Designing a minibinder against a bacterial CIA30 family protein

Target sequence: MGGVSRETVALATIDGRRCVRLTGEVSLENNGGFIQMALDLNREGLLDASAYNGLRLLVRGNGEEYNVHLRTPDTVRPWQSYRASFSAPDEWQEVRLPFAEFQPYRLDTPLDVSRLRRLGLVAIGRPFQADLCVAEVSLY

Starting binder: MKEKTFRPGEEVWFNAGGREYRAVEFETDDGAVLVVFALSSSSADDDLYAEFLDLEDRIRRALRRLLR

Predicted complex (target, then binder):
Amino acid sequence: MGGVSRETVALATIDGRRCVRLTGEVSLENNGGFIQMALDLNREGLLDASAYNGLRLLVRGNGEEYNVHLRTPDTVRPWQSYRASFSAPDEWQEVRLPFAEFQPYRLDTPLDVSRLRRLGLVAIGRPFQADLCVAEVSLY
Amino acid sequence: MKEKTFRPGEEVWFNAGGREYRAVEFETDDGAVLVVFALSSSSADDDLYAEFLDLEDRIRRALRRLLR
């Protein structure tokens, strides 16, 4: 982390649609590094999503696969999360990820959707250039 | 049908630990605001995750002061 970020988050407009664009190079030399953009789902607390079925994303990518990581008070260690993946082609598309598709990573506690803390959009797992645009994040 | 949608609002710049960072505010129809920022780690090793989260916490504290 020697003072230069390997990722960028910036506002963009693509095909008339405002979005946040995450770009950066995912490196393979250090046991699978990652790049993410993170959304606190409530500024000062937790989001109760128990009335909803999952996440809906309006995205445009570069044909690569990306992950969504959810964190709650049950993910007490930095490496713990609940995870689901999606492919992002080079055109705007809607992606729906039911909460039931999120799998716990390195914890045994089931996902408690009444206490969502944070959502991460993550480029991970292999060396590639991340280029992911997000115009909407929704609970449905 | 209670769909809740967050969309990009304004870009903000802030300083934390002597460095300048960029974040984007997200908004809902009822005025709620989420903040998005980018972070990276060159490794998925457990020890480096801990250092990453310490940096993340410092960034979030600085951002809360700026947005208030």

All structures and changes in binding described here come from computation, and none has been measured.

Step 1. M1P/V35L/S42E is compared with the reference, meaning the best design so far, here the starting binder. M1 has no steady contact, V35 grazes target residues 38–40, and S42 brushes target N30 and G33. The change seems to do nothing for predicted binding and is not kept. P1 settles against target A51 and Y52, and E42 against target V4, but these loop contacts apparently add little.

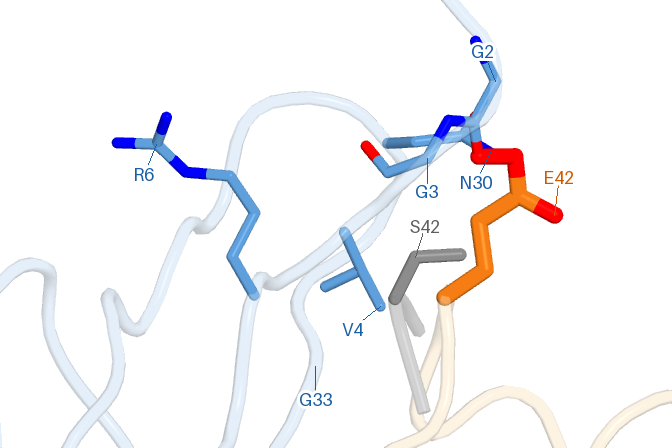
S42E near target V4, N30 and G33, with the old side chain gray, the new one orange and target residues blue. Here and below, any dashes link polar atoms that lie close in one sampled model; a bond that most other predictions lack is treated as absent in the text.

Step 2. F6V/G9A/D46E/R68W replaces residues that hydrogen-bond through their backbones to target V137 and R18 (F6, G9) or form salt bridges with target R106 and E44 (D46, R68). With these replacements, predicted affinity falls. The first three links survive, but W68 trades its salt bridge for contact with target R43. Losing that charge pair or the bulk of F6 could be responsible.

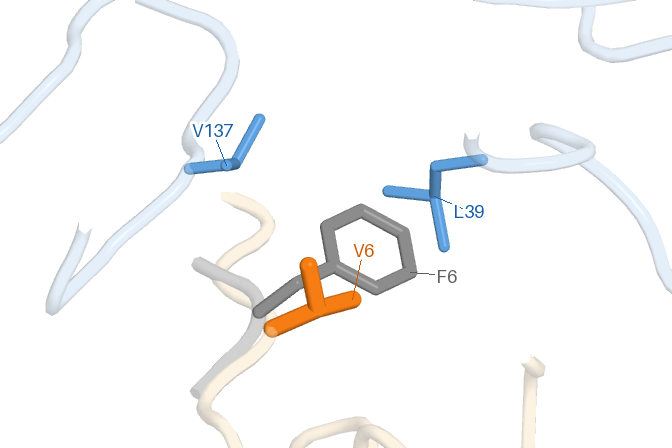
F6V beside target L39 and V137.

Step 3. In K4V/V35L/A44E, the main contact at stake is K4, which pairs its backbone with target L139 and lies against Y52. V35 and A44 only skim the target. According to the prediction, the variant binds about as well as the reference, which stays. V4 preserves both interactions, suggesting that the lysine's charge is dispensable here. L35 now meets target M37 and L39 without evident benefit.

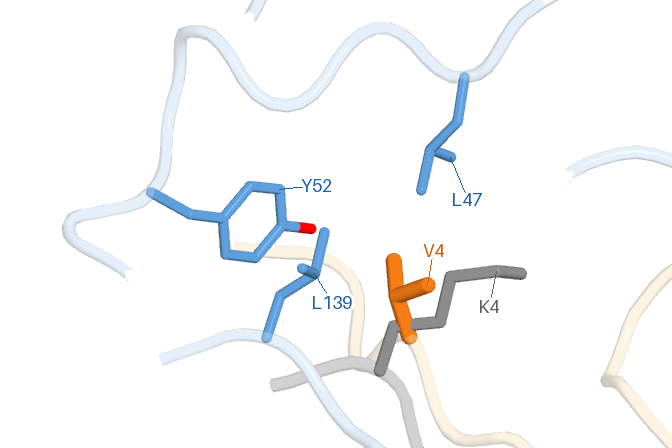
K4V among target L47, Y52 and L139.

Step 4. G9V/A32R/Y49L alters G9, backbone-bonded to target R18, the non-contacting A32, and helix residue Y49, which rests on target F34, P78 and W79. Predicted affinity goes up, and this becomes the reference. V9 keeps the backbone bond, R32 just reaches target R43, and L49 still covers target F34 and W79. Leucine may fit that aromatic patch better, and valine generally suits a strand better than glycine, but their contributions cannot be separated.

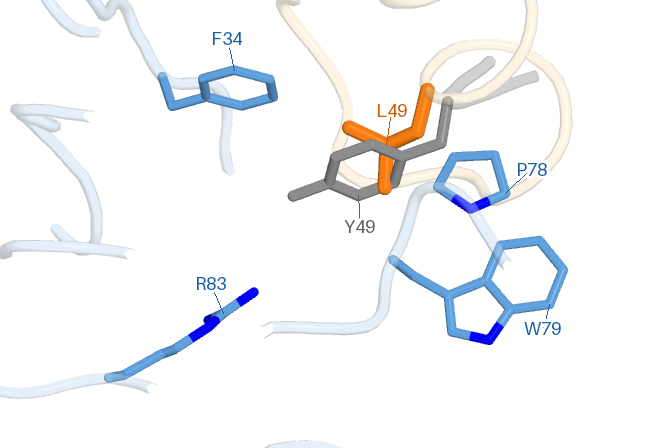
Y49L with target F34, P78, W79 and R83.

Step 5. Next is M1P/L39V/A50R. In the reference, M1 lies on target A51 and Y52, L39 grazes target E7 and F34, and A50 touches target P78. The change seems to leave predicted binding where it was, so it is dropped. V39 pairs its backbone with target Q36 and leans on it, while R50 largely leaves target P78. Small gains and losses may cancel.

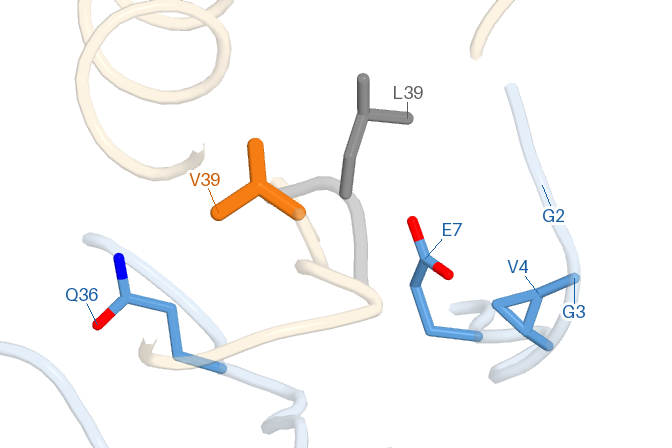
L39V near target V4, E7 and Q36.

Step 6. S40A/S41A/S42E/A44E reworks the end of the binder's fourth strand and the following loop. S40 hydrogen-bonds to target E7, S41 and A44 make backbone bonds to target F34 and G32, and S42 is barely engaged. With these introduced, predicted affinity rises, and all four are carried forward. A40 rests against target E7, the bonds to F34 and G32 persist, and E44 lies across target F34 and I124. Both glutamates appeared in neutral steps, so the alanines or the combination probably matter.

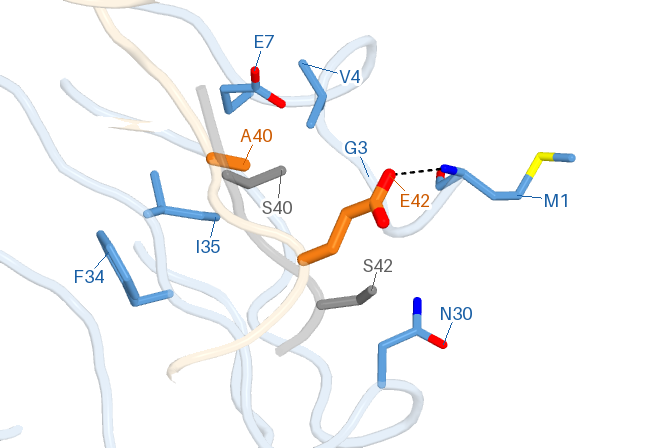
S40A and S42E near target V4, E7, N30, F34 and I35.

Step 7. K4V/V33E/V35L involves K4, now against target L47, Y52 and L139, along with V33 and V35, which make little or no contact. The variant is predicted to bind worse than the reference. E33 gains a backbone bond to target R43, but V4 gives up side-chain contact with target L47 and L139, and binder R32 loses its hydrogen bond to target N42. K4V/V35L was tolerated in step 3, so either V33E or the changed background may explain the difference.

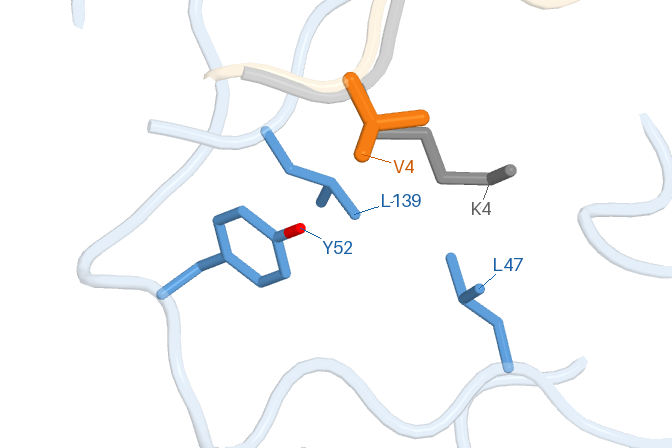
K4V beside target L47, Y52 and L139.

Step 8. V36F/A41E/E42D/D57N changes V36 on target M37 and A38, A41 on target F34, the loosely held E42, and D57, which forms a salt bridge with target R118. Under these replacements, predicted affinity goes down. F36 reaches further, to target L39 and L121, but N57 cannot keep the salt bridge, and binder E44 leaves target F34 and I124. Those losses plausibly outweigh the added hydrophobic contact.

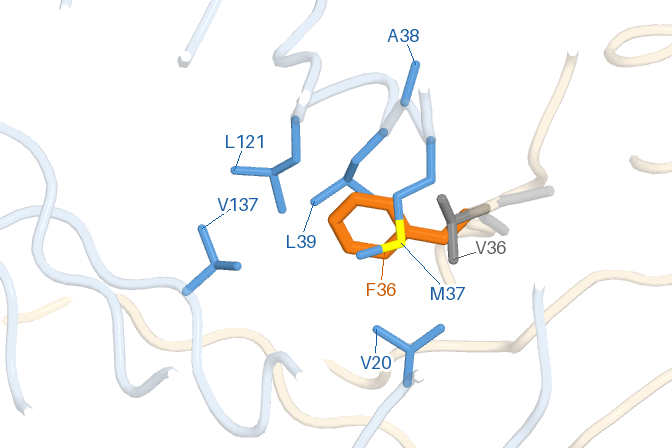
V36F among target M37, A38, L39 and L121.

Step 9. R7Y/R22Q/A38E replaces R7, the salt-bridge partner of target E136, plus R22 on target A10 and A38 on target E7 and T8. The change seems to hurt predicted binding. Y7 still touches target E136 but offers no positive charge, Q22 makes only glancing contact, and E38 shifts to target T8 and V9. Removing two arginines and adding an acid probably suits these acidic surroundings poorly.

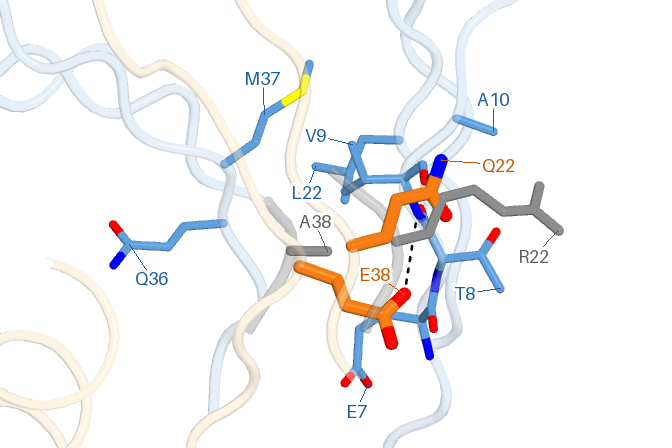
A38E and R22Q near target E7, T8, V9 and A10.

Step 10. In R32S/L34Y/F37V/R60K, R32 starts out hydrogen-bonded to target N42, L34 covers target L39 and residues 41–43, F37 is only lightly engaged, and R60 pairs with target D40. Predicted affinity falls. S32 loses the hydrogen bond, Y34 touches target D40 instead of L41, and K60 keeps the salt bridge but packs less closely. A looser fit along this stretch is a likely cause.

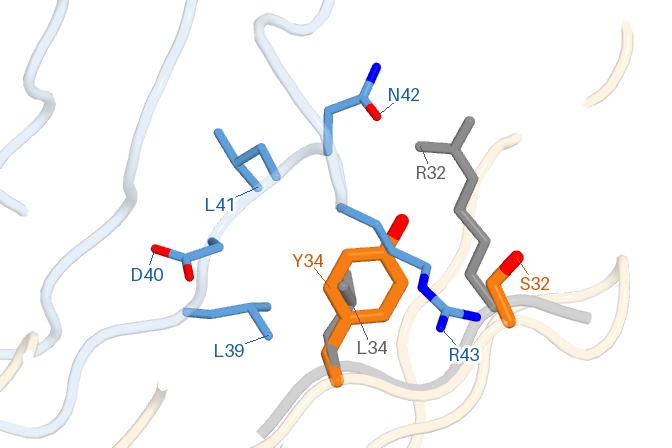
L34Y and R32S along target L39, D40, L41, N42 and R43.

Step 11. L39D/A41T/D57V affects the backbone pairing of L39 and A41 with target Q36 and F34, and the D57 salt bridge to target R118. According to the prediction, it binds worse than the reference. All three interactions disappear. Aspartate is a poor strand former and sits near target E7, so it may help to unzip the pairing.

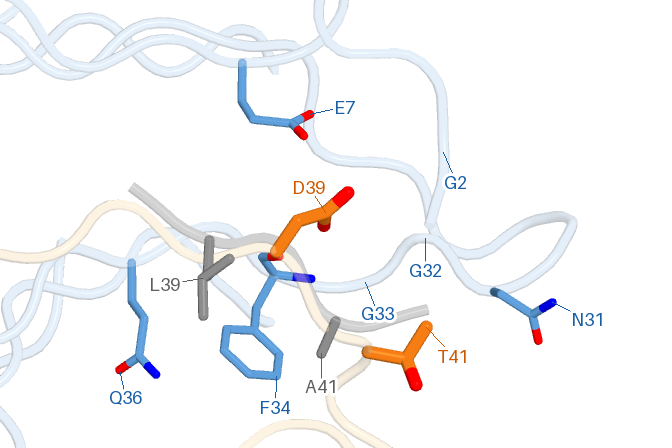
A41T and L39D near target E7, F34 and Q36.

Step 12. F6L/F26Y/A40L changes F6, seated against target L39, L41 and V137, F26 on target V20 and L39, and A40 beside target E7. Predicted affinity drops sharply. The complex cannot be modelled with confidence, so the new contacts are unknown. Disturbing both phenylalanines on this hydrophobic surface may be costly, as may crowding at position 40.

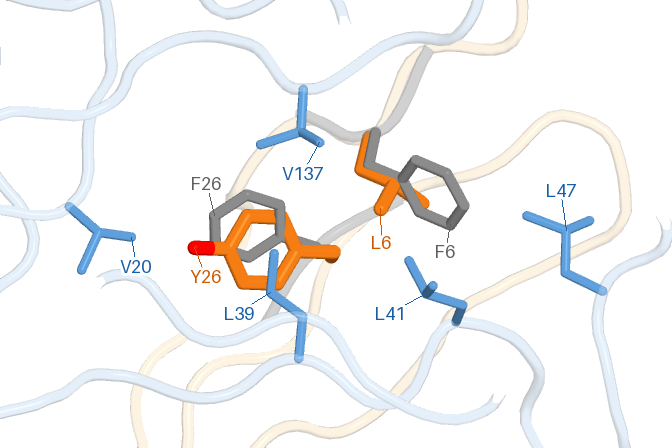
F6L and F26Y with target V20, L39, L41 and V137.

Step 13. F6Y/L34A/A38R changes F6 again, together with L34, its neighbor on target L39 and L41, and A38 on target E7 and T8. These replacements seem to weaken predicted binding. Y6 keeps its contacts and adds a hydrogen bond to the backbone of target L41, but A34 hardly reaches the target and R38 turns toward target Q36. The lost leucine packing is a reasonable suspect, so tyrosine itself may be harmless.

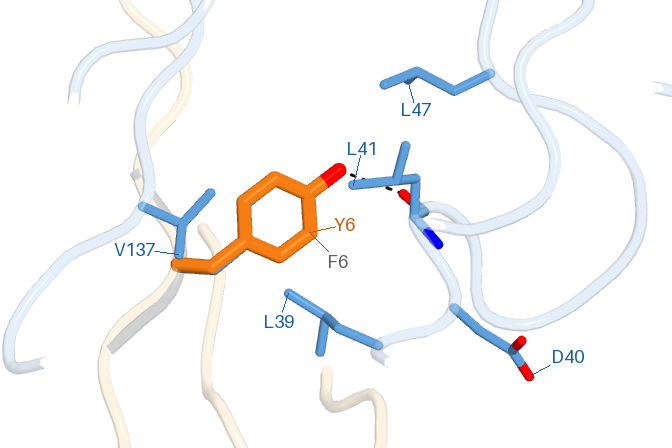
F6Y among target L39, L41, L47 and V137.

Step 14. R32K/L39S/A40W replaces R32, bonded to target N42, L39, paired with target Q36, and A40, against target E7. With these introduced, predicted affinity falls. K32 and S39 preserve those bonds, S39 adds another to target Q36, and W40 reaches target I35. However, binder E44 loses target F34 and binder F52 loses target Q36, suggesting that the bulky tryptophan or the polar serine unsettles nearby packing.

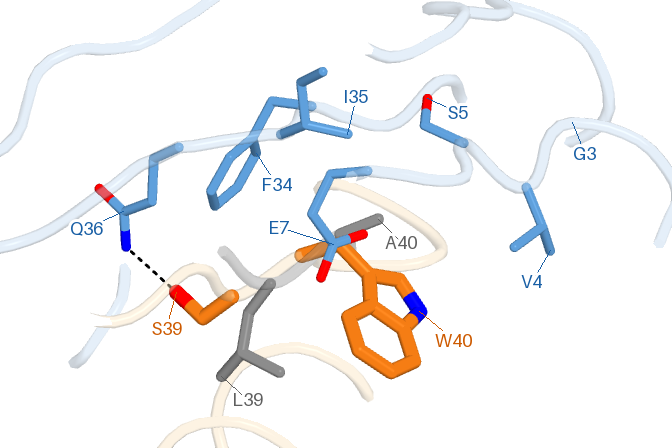
A40W and L39S near target E7, F34, I35 and Q36.

Step 15. F6K/E42D/F52E/D57A takes F6 from its hydrophobic seat, F52 from target F34 and Q36, and D57 from target R118, and shortens the peripheral E42. The variant is predicted to bind far worse than the reference. No reliable bound structure emerges. Putting charges in place of aromatic rings at separate parts of the interface is the likeliest explanation.

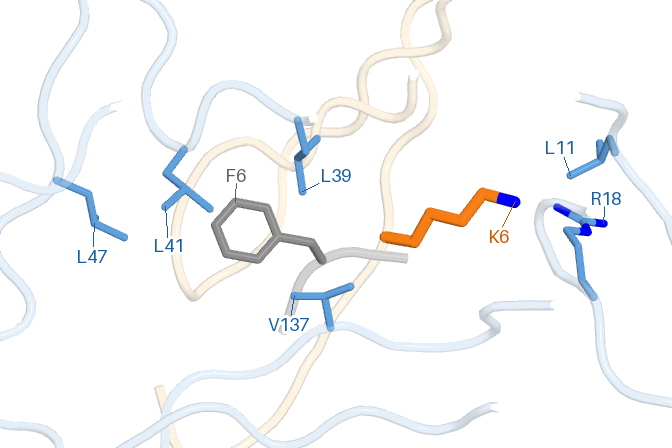
F6K, laid onto the reference's pose, among target L39, L41, L47 and V137.

Step 16. R19S/F52E/R68T alters R19, which forms a salt bridge with target E7, F52 on target F34 and Q36, and the non-contacting R68. Predicted affinity goes down. None of the new residues holds a steady contact, and binder E44 also leaves target F34 and I124. Both the missing charge pair and the uncovered aromatic surface probably contribute.

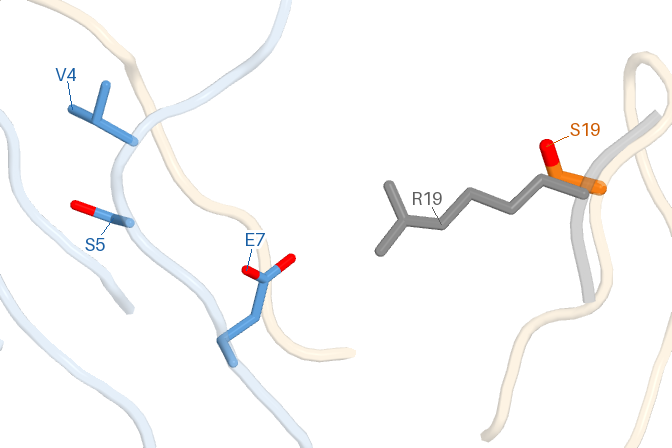
R19S near target V4, S5 and E7.

Step 17. M1P/Y21R/V33E changes M1, which by now only brushes target A51 and Y52, and two residues without steady contacts. The change seems to help predicted binding and becomes the new reference. P1 lies on target A51 and Y52, E33 grazes target R43, and R21 joins binder R19 in pairing with target E7. That added salt bridge is the most plausible cause, since M1P appeared in neutral steps and V33E in a losing one, although Y21R is never tested alone.

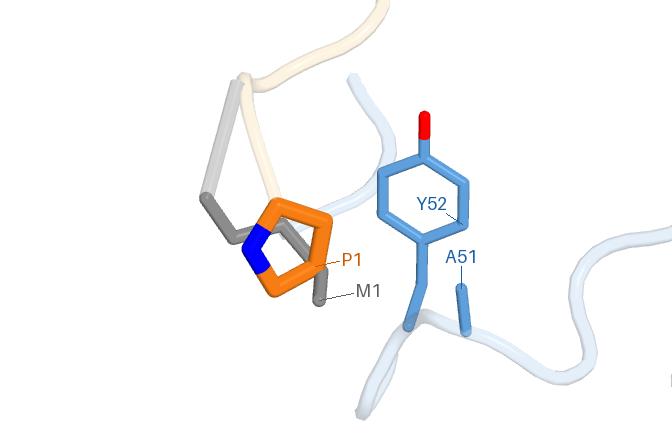
M1P against target A51 and Y52.

Step 18. R22Q/E33F/A41E/E44K replaces the weakly engaged R22 and E33, plus A41 and E44, which bond to the backbones of target F34 and G32 and both lie against F34. Predicted affinity falls steeply. F33 gains contact with target residues 41–43, but E41 loses its strand pairing, K44 leaves target F34 and I124, and binder R21 parts from target E7. The strand and loop appear to slip out of position.

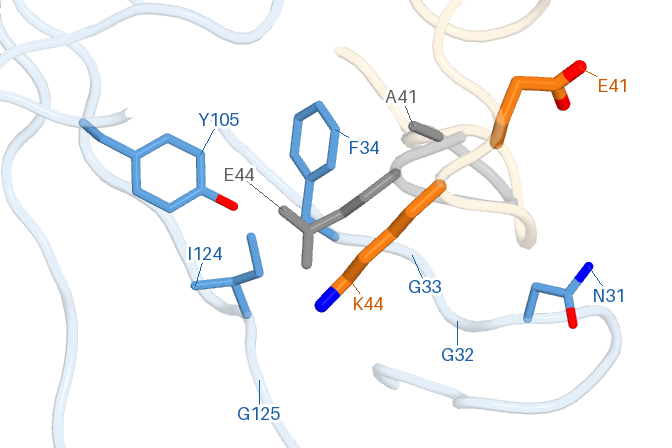
E44K and A41E near target N31, G32, F34 and I124.

Step 19. R21K/V35I/A40V/A50P involves R21 and A40, both engaged with target E7, and V35 and A50, which skim the target. According to the prediction, it binds far worse than the reference. I35 gains a backbone bond to target D40, but K21, V40 and binder R19 all lose target E7. That collapse probably matters, and proline at 50 may also distort the helix.

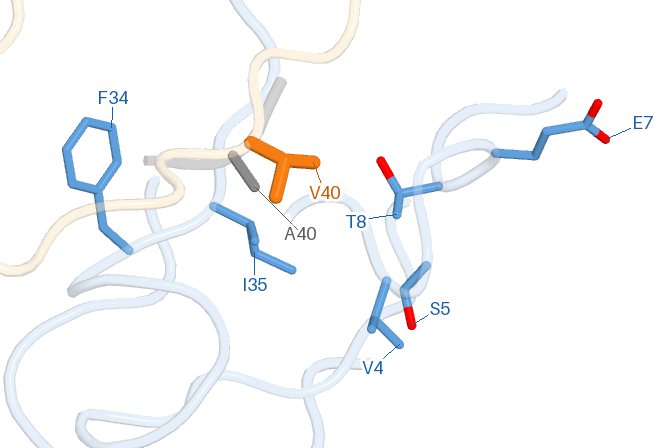
A40V near target E7, T8, F34 and I35.

The best design is the one from step 17, which carries the replacements of steps 4, 6 and 17. It has a confidently modelled interface and is predicted to bind far better than the start.

Final binder: PKEKTFRPVEEVWFNAGGRERRAVEFETDDGRELVVFALAAESEDDDLLAEFLDLEDRIRRALRRLLR

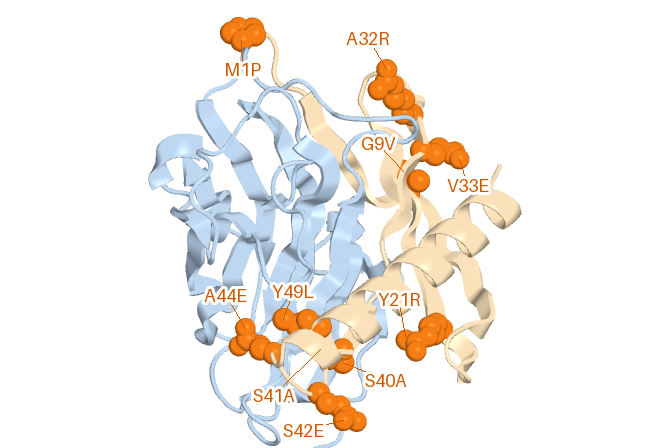
The final complex, with the target pale blue, the binder pale orange and side chains that differ from the start as orange spheres.

The predictions favor a binder that pairs with two target strands: binder K4 and F6 with target L139 and V137, and binder L39 and A41 with target Q36 and F34. Hydrophobic side chains support that pairing, with F6, F26, L34 and V36 around target L39, and L49 and F52 against target F34. Alanine is favored at binder positions 38, 40 and 41, with E44 reaching target F34 and I124.

Around these, the predictions favor matched charges: binder R19 and R21 for target E7, R7 for target E136, R60 for target D40, D46 for target R106, and E56 and D57 for target R118. They disfavor larger residues at 38, 40 and 41, charges replacing F6 or F52, polar residues at 39, and loss of the D57 salt bridge. Every step combines several replacements, so these preferences are inferences, and added contacts often fail to help when existing ones are displaced.